The target is coenzyme Q biosynthesis protein 4 homolog from Pentapetalae, possibly a single domain of it.

Target sequence: MDTDELAYVTMRAREVHDFWHTLFDLPTNLIGETALKVIEFEQMGLPICLLSVVGGTARFSEKQRKMFYRHYFLWAIRAGMQCIDLMCVYYEQHFHEDLEDVRRKLQIVPSPIVP

Starting binder sequence: SSEELFLSYFAFVLSALDDIFEEFLEERRDDDDDDDDDDEEEIVRAFNRFVERVVDSFVRMFRLFRESQ

This is the structural model for those sequences.
């Protein structure tokens, strides 16, 4: 990946980040951001995403750590491996579609319902 | 050197991920209410596949760095 490609991928990641929260039904809190970085790593292959995962888990309270390990970590690993290449998707073409239909087309497994 | 920094970053991330995975397994074993059908062998295999992607990511980034020199 040359410098221009890296710049493009980085810019694209910022543009789609908020949409991915919606796709995967992830909150914008520390747990949700950390879980999403696992998926982002699997989609983009950028080592910096892994530093975000490490940094997120290091900042968890005890309650956040238990929540993440019990409900989100394995899910995120599997969800990121199962979905299609999200970097090739033209999200503008999907804005008027039903969310569940978009999830099926993109093979999205939304985050688990936590008791 | 830049190579030393890259290798240190890689070693740090791998060590941290290993710690994270061990904590995950410990927390999973301590959860008496876990009704998940997955067994530990399948979970370890899933994590091993994830680690392979991590290694591949770092190898690819290192090769790109070397080619840009």
């Amino acid at each position: 990946m040359d410098t221009d490609e890296l710049a493009y991928v980085t810019m694209r990641a910022r543009e789609v980040h908020d949409f991915w929260h919606t796709l995967f039904d992830l909150p914008t809190n520390l747990i949700g951001e950390t879980a999403l970085k696992v998926i982002e790593f699997e989609q983009m292959g950028l080592p910096i995403c892994l530093l975000s995962v490490v940094g997120g888990t290091a900042r968890f309270s005890e309650k956040q750590r238990k929540m993440f390990y019990r409900h989100y970590f394995l899910w995120a690993i599997r969800a990121g491996m199962q979905c299609i290449d999200l970097m090739c998707v033209y999200y503008e073409q999907h804005f008027h579609e039903d969310l569940e239909d978009v999830r099926r087309k993109l093979q999205i497994v939304p985050s688990p319902i936590v008791p | 050197s830049s190579e030393e920094l890259f290798l240190s970053y890689f070693a740090f991330v791998l060590s941290a991920l290993d710690d994270i995975f061990e904590e995950f397994l410990e927390e999973r074993r301590d959860d008496d209410d876990d009704d998940d059908d997955d067994d530990e062998e399948e979970i370890v295999r899933a994590f091993n596949r994830f680690v392979e992607r991590v290694v591949d990511s770092f190898v690819r980034m290192f090769r790109l760095f070397r080619e840009s020199q």

All structures and binding outcomes here are computed predictions, and none has been tested by experiment.

S57G, in the binder's second helix, is predicted to impair binding relative to the starting design. The serine rests against target F41 and P47 and hydrogen bonds to the backbone of target G45, whereas glycine only grazes G45 and P47. The lost bond and packing probably explain the result, and glycine also tends to destabilize helices. The serine stays.

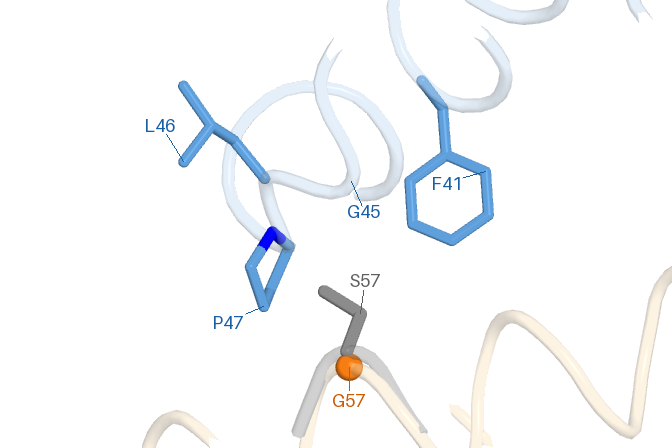
S57G beside target F41, G45, L46 and P47, with the old side chain in gray, the new one in orange and target residues in blue. Dashes in these pictures mark polar contacts in a single prediction; the discussion ignores those that don't recur across predictions.

Binding is modelled for D38L, also in the second helix, and the change hurts it. The aspartate forms a salt bridge with target R78, while leucine scarcely reaches R78 or target L74. A charge pair seems to be given up for almost no hydrophobic contact, and the change is dropped.

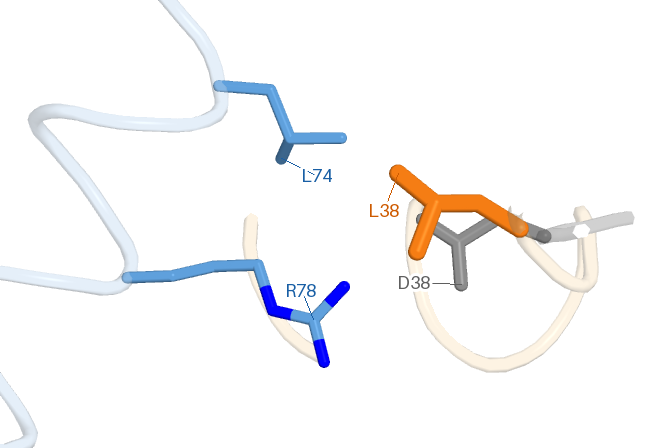
D38L with target L74 and R78.

The predicted outcome for A46S+R53E, against the starting design, is a loss. Both positions lie in the second helix. Binder A46 hardly meets target I77 and M81, and serine adds a hydrogen bond to target R78. Binder R53 lies against target F41 and M81; glutamate keeps only F41 and brings a negative charge close to target E42. Repulsion may outweigh the new bond, although the two changes cannot be judged separately. Neither is kept.

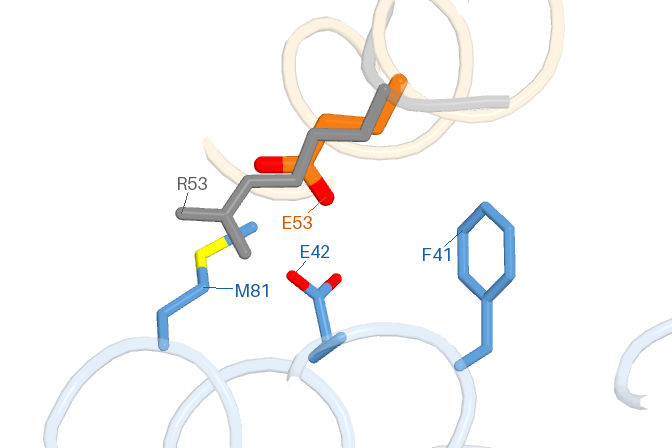
R53E with target F41, E42 and M81.

I43F appears, in the prediction, to impair binding severely. The isoleucine, on the second helix, contacts target L74. With phenylalanine there is no reliable model of the complex, so there are no new contacts to read. A rigid aromatic ring may be too bulky for the space, and the isoleucine stays.

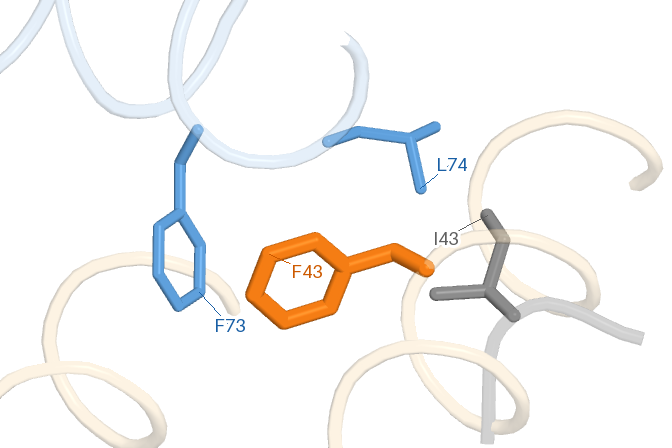
I43F with target F73 and L74.

Binding is computed for A16M, in the first helix, and the change hurts it badly. The alanine sits against target V54, and the methionine variant cannot be placed on the target with confidence. Alanine lets a helix approach a surface closely, so a long side chain might force the two apart. The change is discarded.

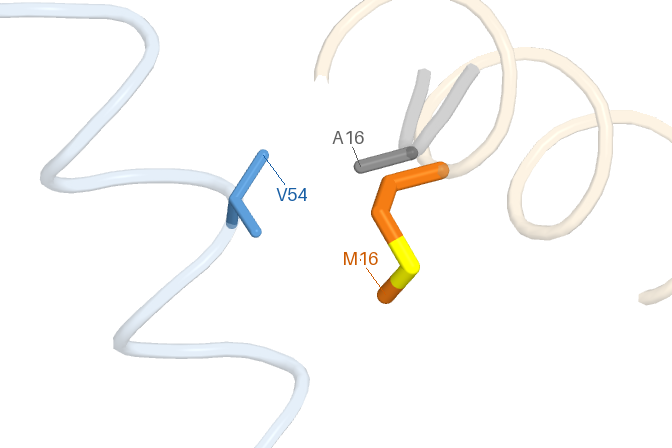
A16M with target V54.

For A46D, the predicted outcome against the starting design is a gain. Where alanine only brushes target I77 and M81, aspartate makes a salt bridge with target R78. Binder R53 also gains a salt bridge, with target E42. The likely lesson is that an underused position benefits from a side chain that can engage the neighboring surface, here through complementary charge. This becomes the best design so far.

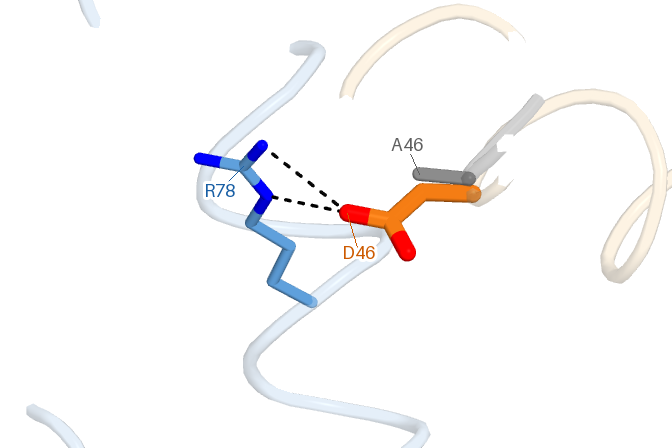
A46D with target R78.

Y9Q+F24S, both in the first helix, is predicted to improve binding over the A46D design. Glutamine at 9 touches target L51, as the tyrosine does. Binder F24 lies against target Y69, F73 and L74; serine gives up F73, keeps the other contacts and hydrogen bonds to the backbone of Y69. Meanwhile, binder F21 comes to rest on target F73 and L74, and binder V13 reaches target L51. Binder I20 loses target V54, and binder E23 loses its hydrogen bond to target Y69.

The smaller side chain at 24 may let the helix settle so that F21 takes over the aromatic contact, but neither change can be credited alone. Both join A46D in the best design so far.

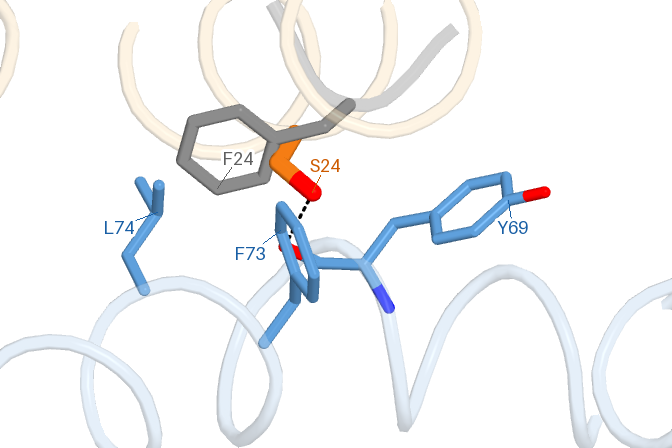
F24S with target Y69, F73 and L74.

Binding is modelled for E27Y, which neither helps nor hurts it. The glutamate, in the first helix, lies along target Y69 and R70 and forms a salt bridge with R70. Tyrosine loses the bridge but touches both residues and adds target K66. Broader packing seems to make up for the charge pair, and with no gain the change is not adopted.

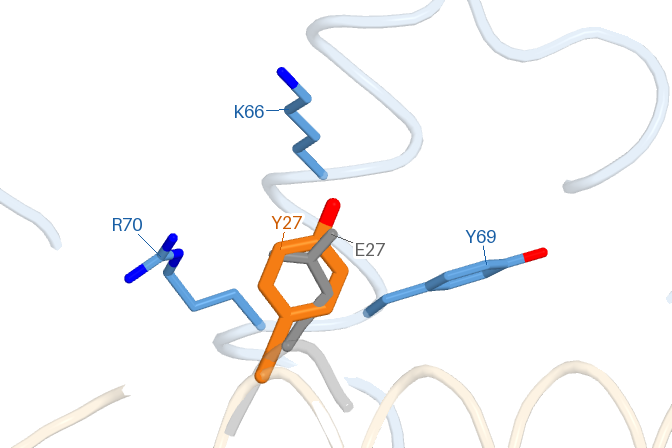
E27Y with target K66, Y69 and R70.

The computed outcome for F21A+S57V, compared with the best design so far, is a large loss. Alanine at 21 gives up the phenylalanine's hold on target F73 and L74, leaving only a faint touch on F73. Valine at 57 contacts target F41, G45 and P47 but has no hydroxyl to bond with the G45 backbone. Binder R53 also loses its salt bridge to target E42. Each helix plausibly loses an anchor, and the result at 57 is consistent with S57G, though the blame cannot be divided. Both changes are dropped.

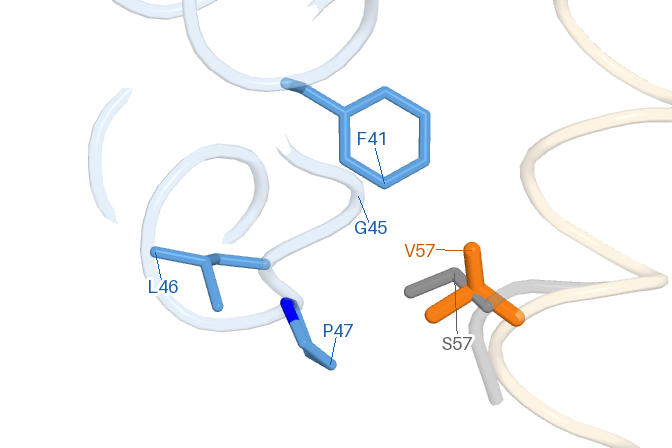
S57V with target F41, G45, L46 and P47.

R53K+F58W appears to have no effect on predicted binding. Lysine at 53 stays against target F41 and trades the salt bridge with target E42 for a hydrogen bond to that residue's backbone. Tryptophan at 58, further along the second helix, keeps the phenylalanine's contact with target P47 and adds target L50, while binder V13 loses target L51. These exchanges may cancel, or each may matter little. The pair is not carried forward.

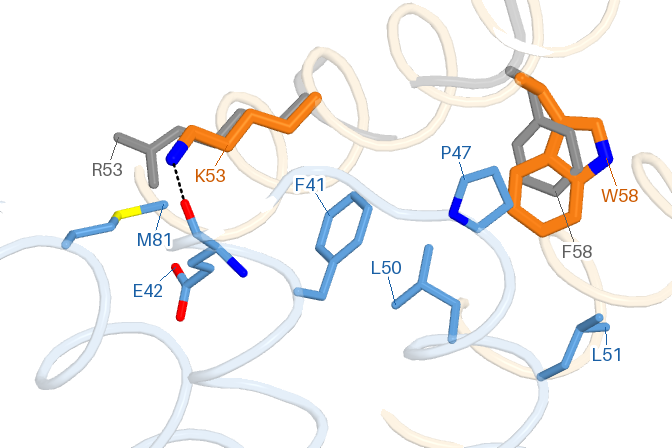
R53K+F58W with target F41, E42, P47, L50, L51 and M81.

Binding is computed for M61Y, late in the second helix, and comes out about the same. Methionine touches target P47, and tyrosine extends that contact to target L46, while binder V13 again loses target L51. The position seems to have room for a ring without profiting from it, so the methionine stays.

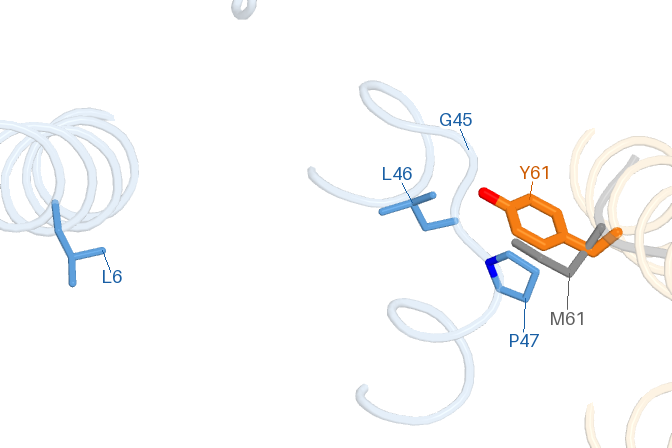
M61Y with target L6, G45, L46 and P47.

The predicted outcome for R53H, against the best design so far, is a wash. Histidine keeps the arginine's contact with target F41 but not its salt bridge to target E42. Elsewhere, the binder's own E42 comes against target R78. Since R53H is a single change, it is good evidence that the bridge at 53 is dispensable. The arginine is nonetheless retained.

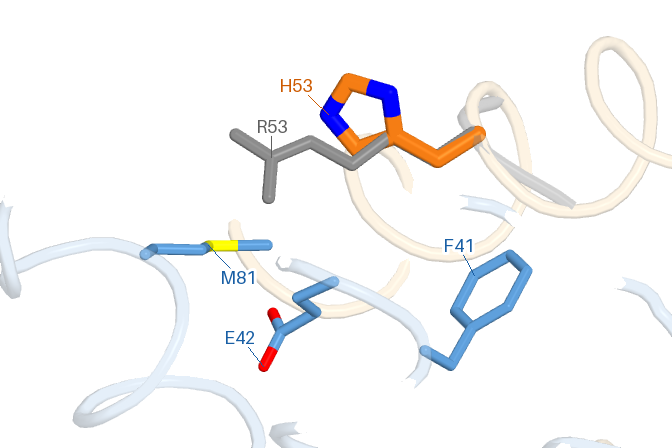
R53H with target F41, E42 and M81.

S24R is predicted to impair binding severely. The serine fits against target Y69 and L74 and bonds to the Y69 backbone, whereas the arginine variant yields no trustworthy bound structure. Size alone is an incomplete explanation, because the starting design holds phenylalanine here. A long, positively charged side chain is probably ill suited to a largely hydrophobic patch with target R70 nearby. The serine stays.

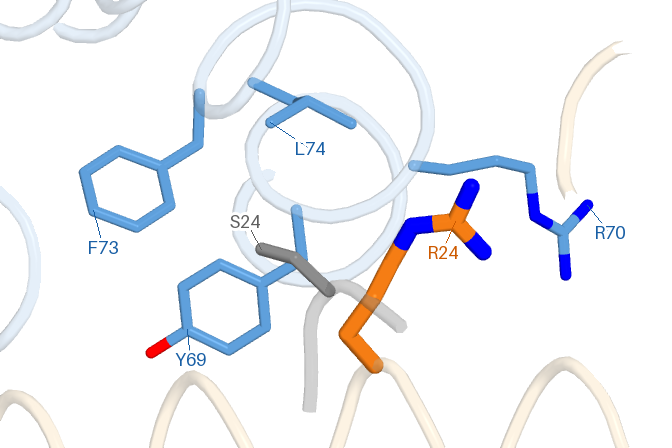
S24R with target Y69, R70, F73 and L74.

Binding is modelled for D46M, which leaves it essentially unchanged. The aspartate pairs with target R78 and touches target M81; methionine loses the salt bridge but lies across target I77, R78 and M81. Binder L17 also replaces binder F21 against target F73. Read together with A46D, this suggests that position 46 rewards engaging this patch, whether by charge or by hydrophobic contact. The aspartate is kept.

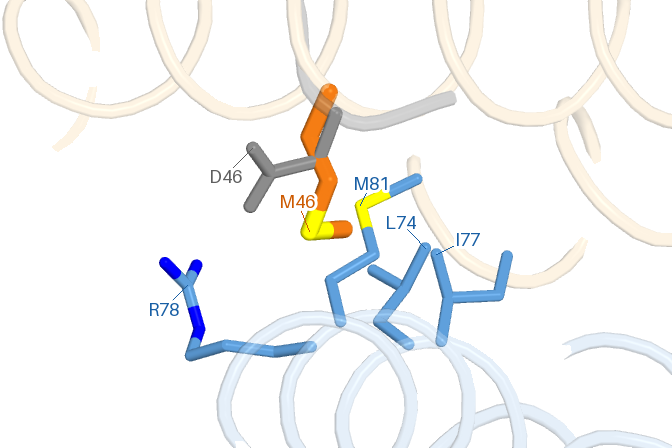
D46M with target L74, I77, R78 and M81.

For E27R+F58I, the computed outcome relative to the best design so far is a loss. Arginine at 27 exchanges the salt bridge to target R70 for one to target E62, and lies along target K66, Y69 and R70. Isoleucine at 58 nearly loses the phenylalanine's contact with target P47. Although binder F10 now reaches P47, binder S57 no longer bonds to the target G45 backbone.

E27Y shows that the R70 bridge can be replaced, so likelier causes are a positive charge beside K66 and R70, a loosened hold on the loop at G45, or both. Neither change is kept.

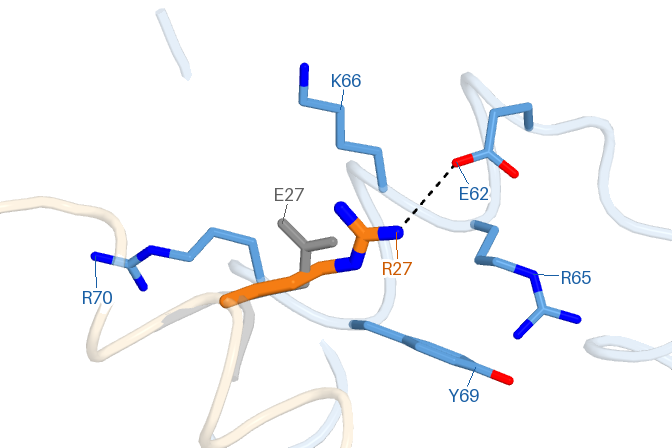
E27R with target E62, R65, K66, Y69 and R70.

I43E+R53M appears to have no effect on predicted binding. Glutamate at 43 touches target L74, as isoleucine does. Methionine at 53 keeps target F41 and meets target E42 without a salt bridge. Elsewhere, binder R28 bonds to the backbone of target R70 and binder R49 reaches target M81, while binder V13, F21 and F47 lose target L51, F73 and I77, respectively. In this pairing, position 43 tolerates a charge, which fits the idea that the trouble with I43F is bulk or shape. The pair is not adopted.

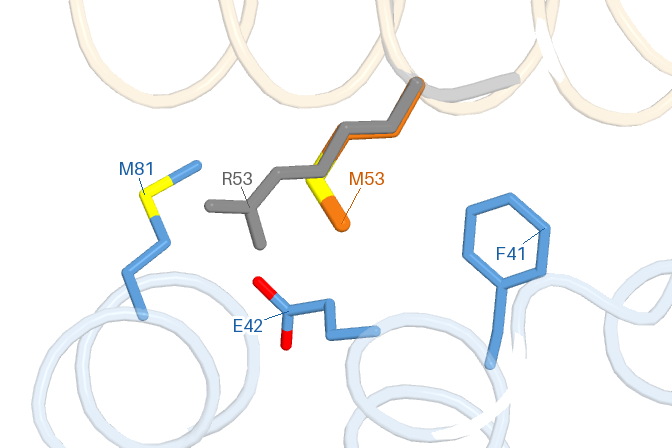
R53M with target F41, E42 and M81.

The best design overall is Y9Q+F24S+A46D. It is predicted to bind far better than the starting design, and its interface is modelled with confidence.

Final binder sequence: SSEELFLSQFAFVLSALDDIFEESLEERRDDDDDDDDDDEEEIVRDFNRFVERVVDSFVRMFRLFRESQ

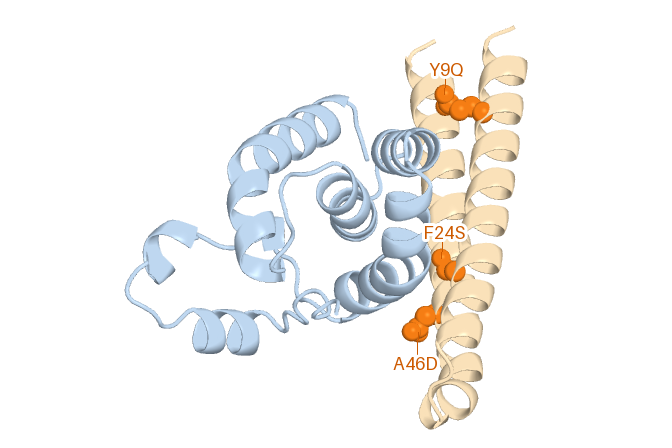
The whole final complex, with the target in pale blue, the binder in pale orange and side chains that differ from the start as orange spheres.

The predictions favor a binder that covers this target's hydrophobic surface with two helices. On the first, binder F12, V13 and A16 cover target L50, L51 and V54, while binder I20 and F21 cover target T57, Y69, F73 and L74. On the second, binder F47, F50 and V54 meet the surface around target F41, L50, F73 and I77, and binder F58 and M61 rest on target P47. Many of these positions are never varied, so their importance is inferred from contacts alone.

Small side chains are favored at close approaches: alanine at binder position 16, and serines at 24 and 57 that hydrogen bond to the target backbone, with the evidence for S24 coming alongside Q9. Near target R78, the predictions favor aspartate over leucine at binder position 38, and either aspartate or methionine at 46. Binder position 27 accepts glutamate or tyrosine, 61 accepts methionine or tyrosine, and 53 tolerates several positive or neutral side chains that keep contact with target F41.

The clearest things to avoid in the binder are methionine at 16, arginine at 24, phenylalanine at 43 and glycine at 57. Paired changes also caution against removing the rings at 21 and 58, putting valine at 57, and placing like charges together, as with binder E53 beside target E42 or binder R27 beside target K66 and R70.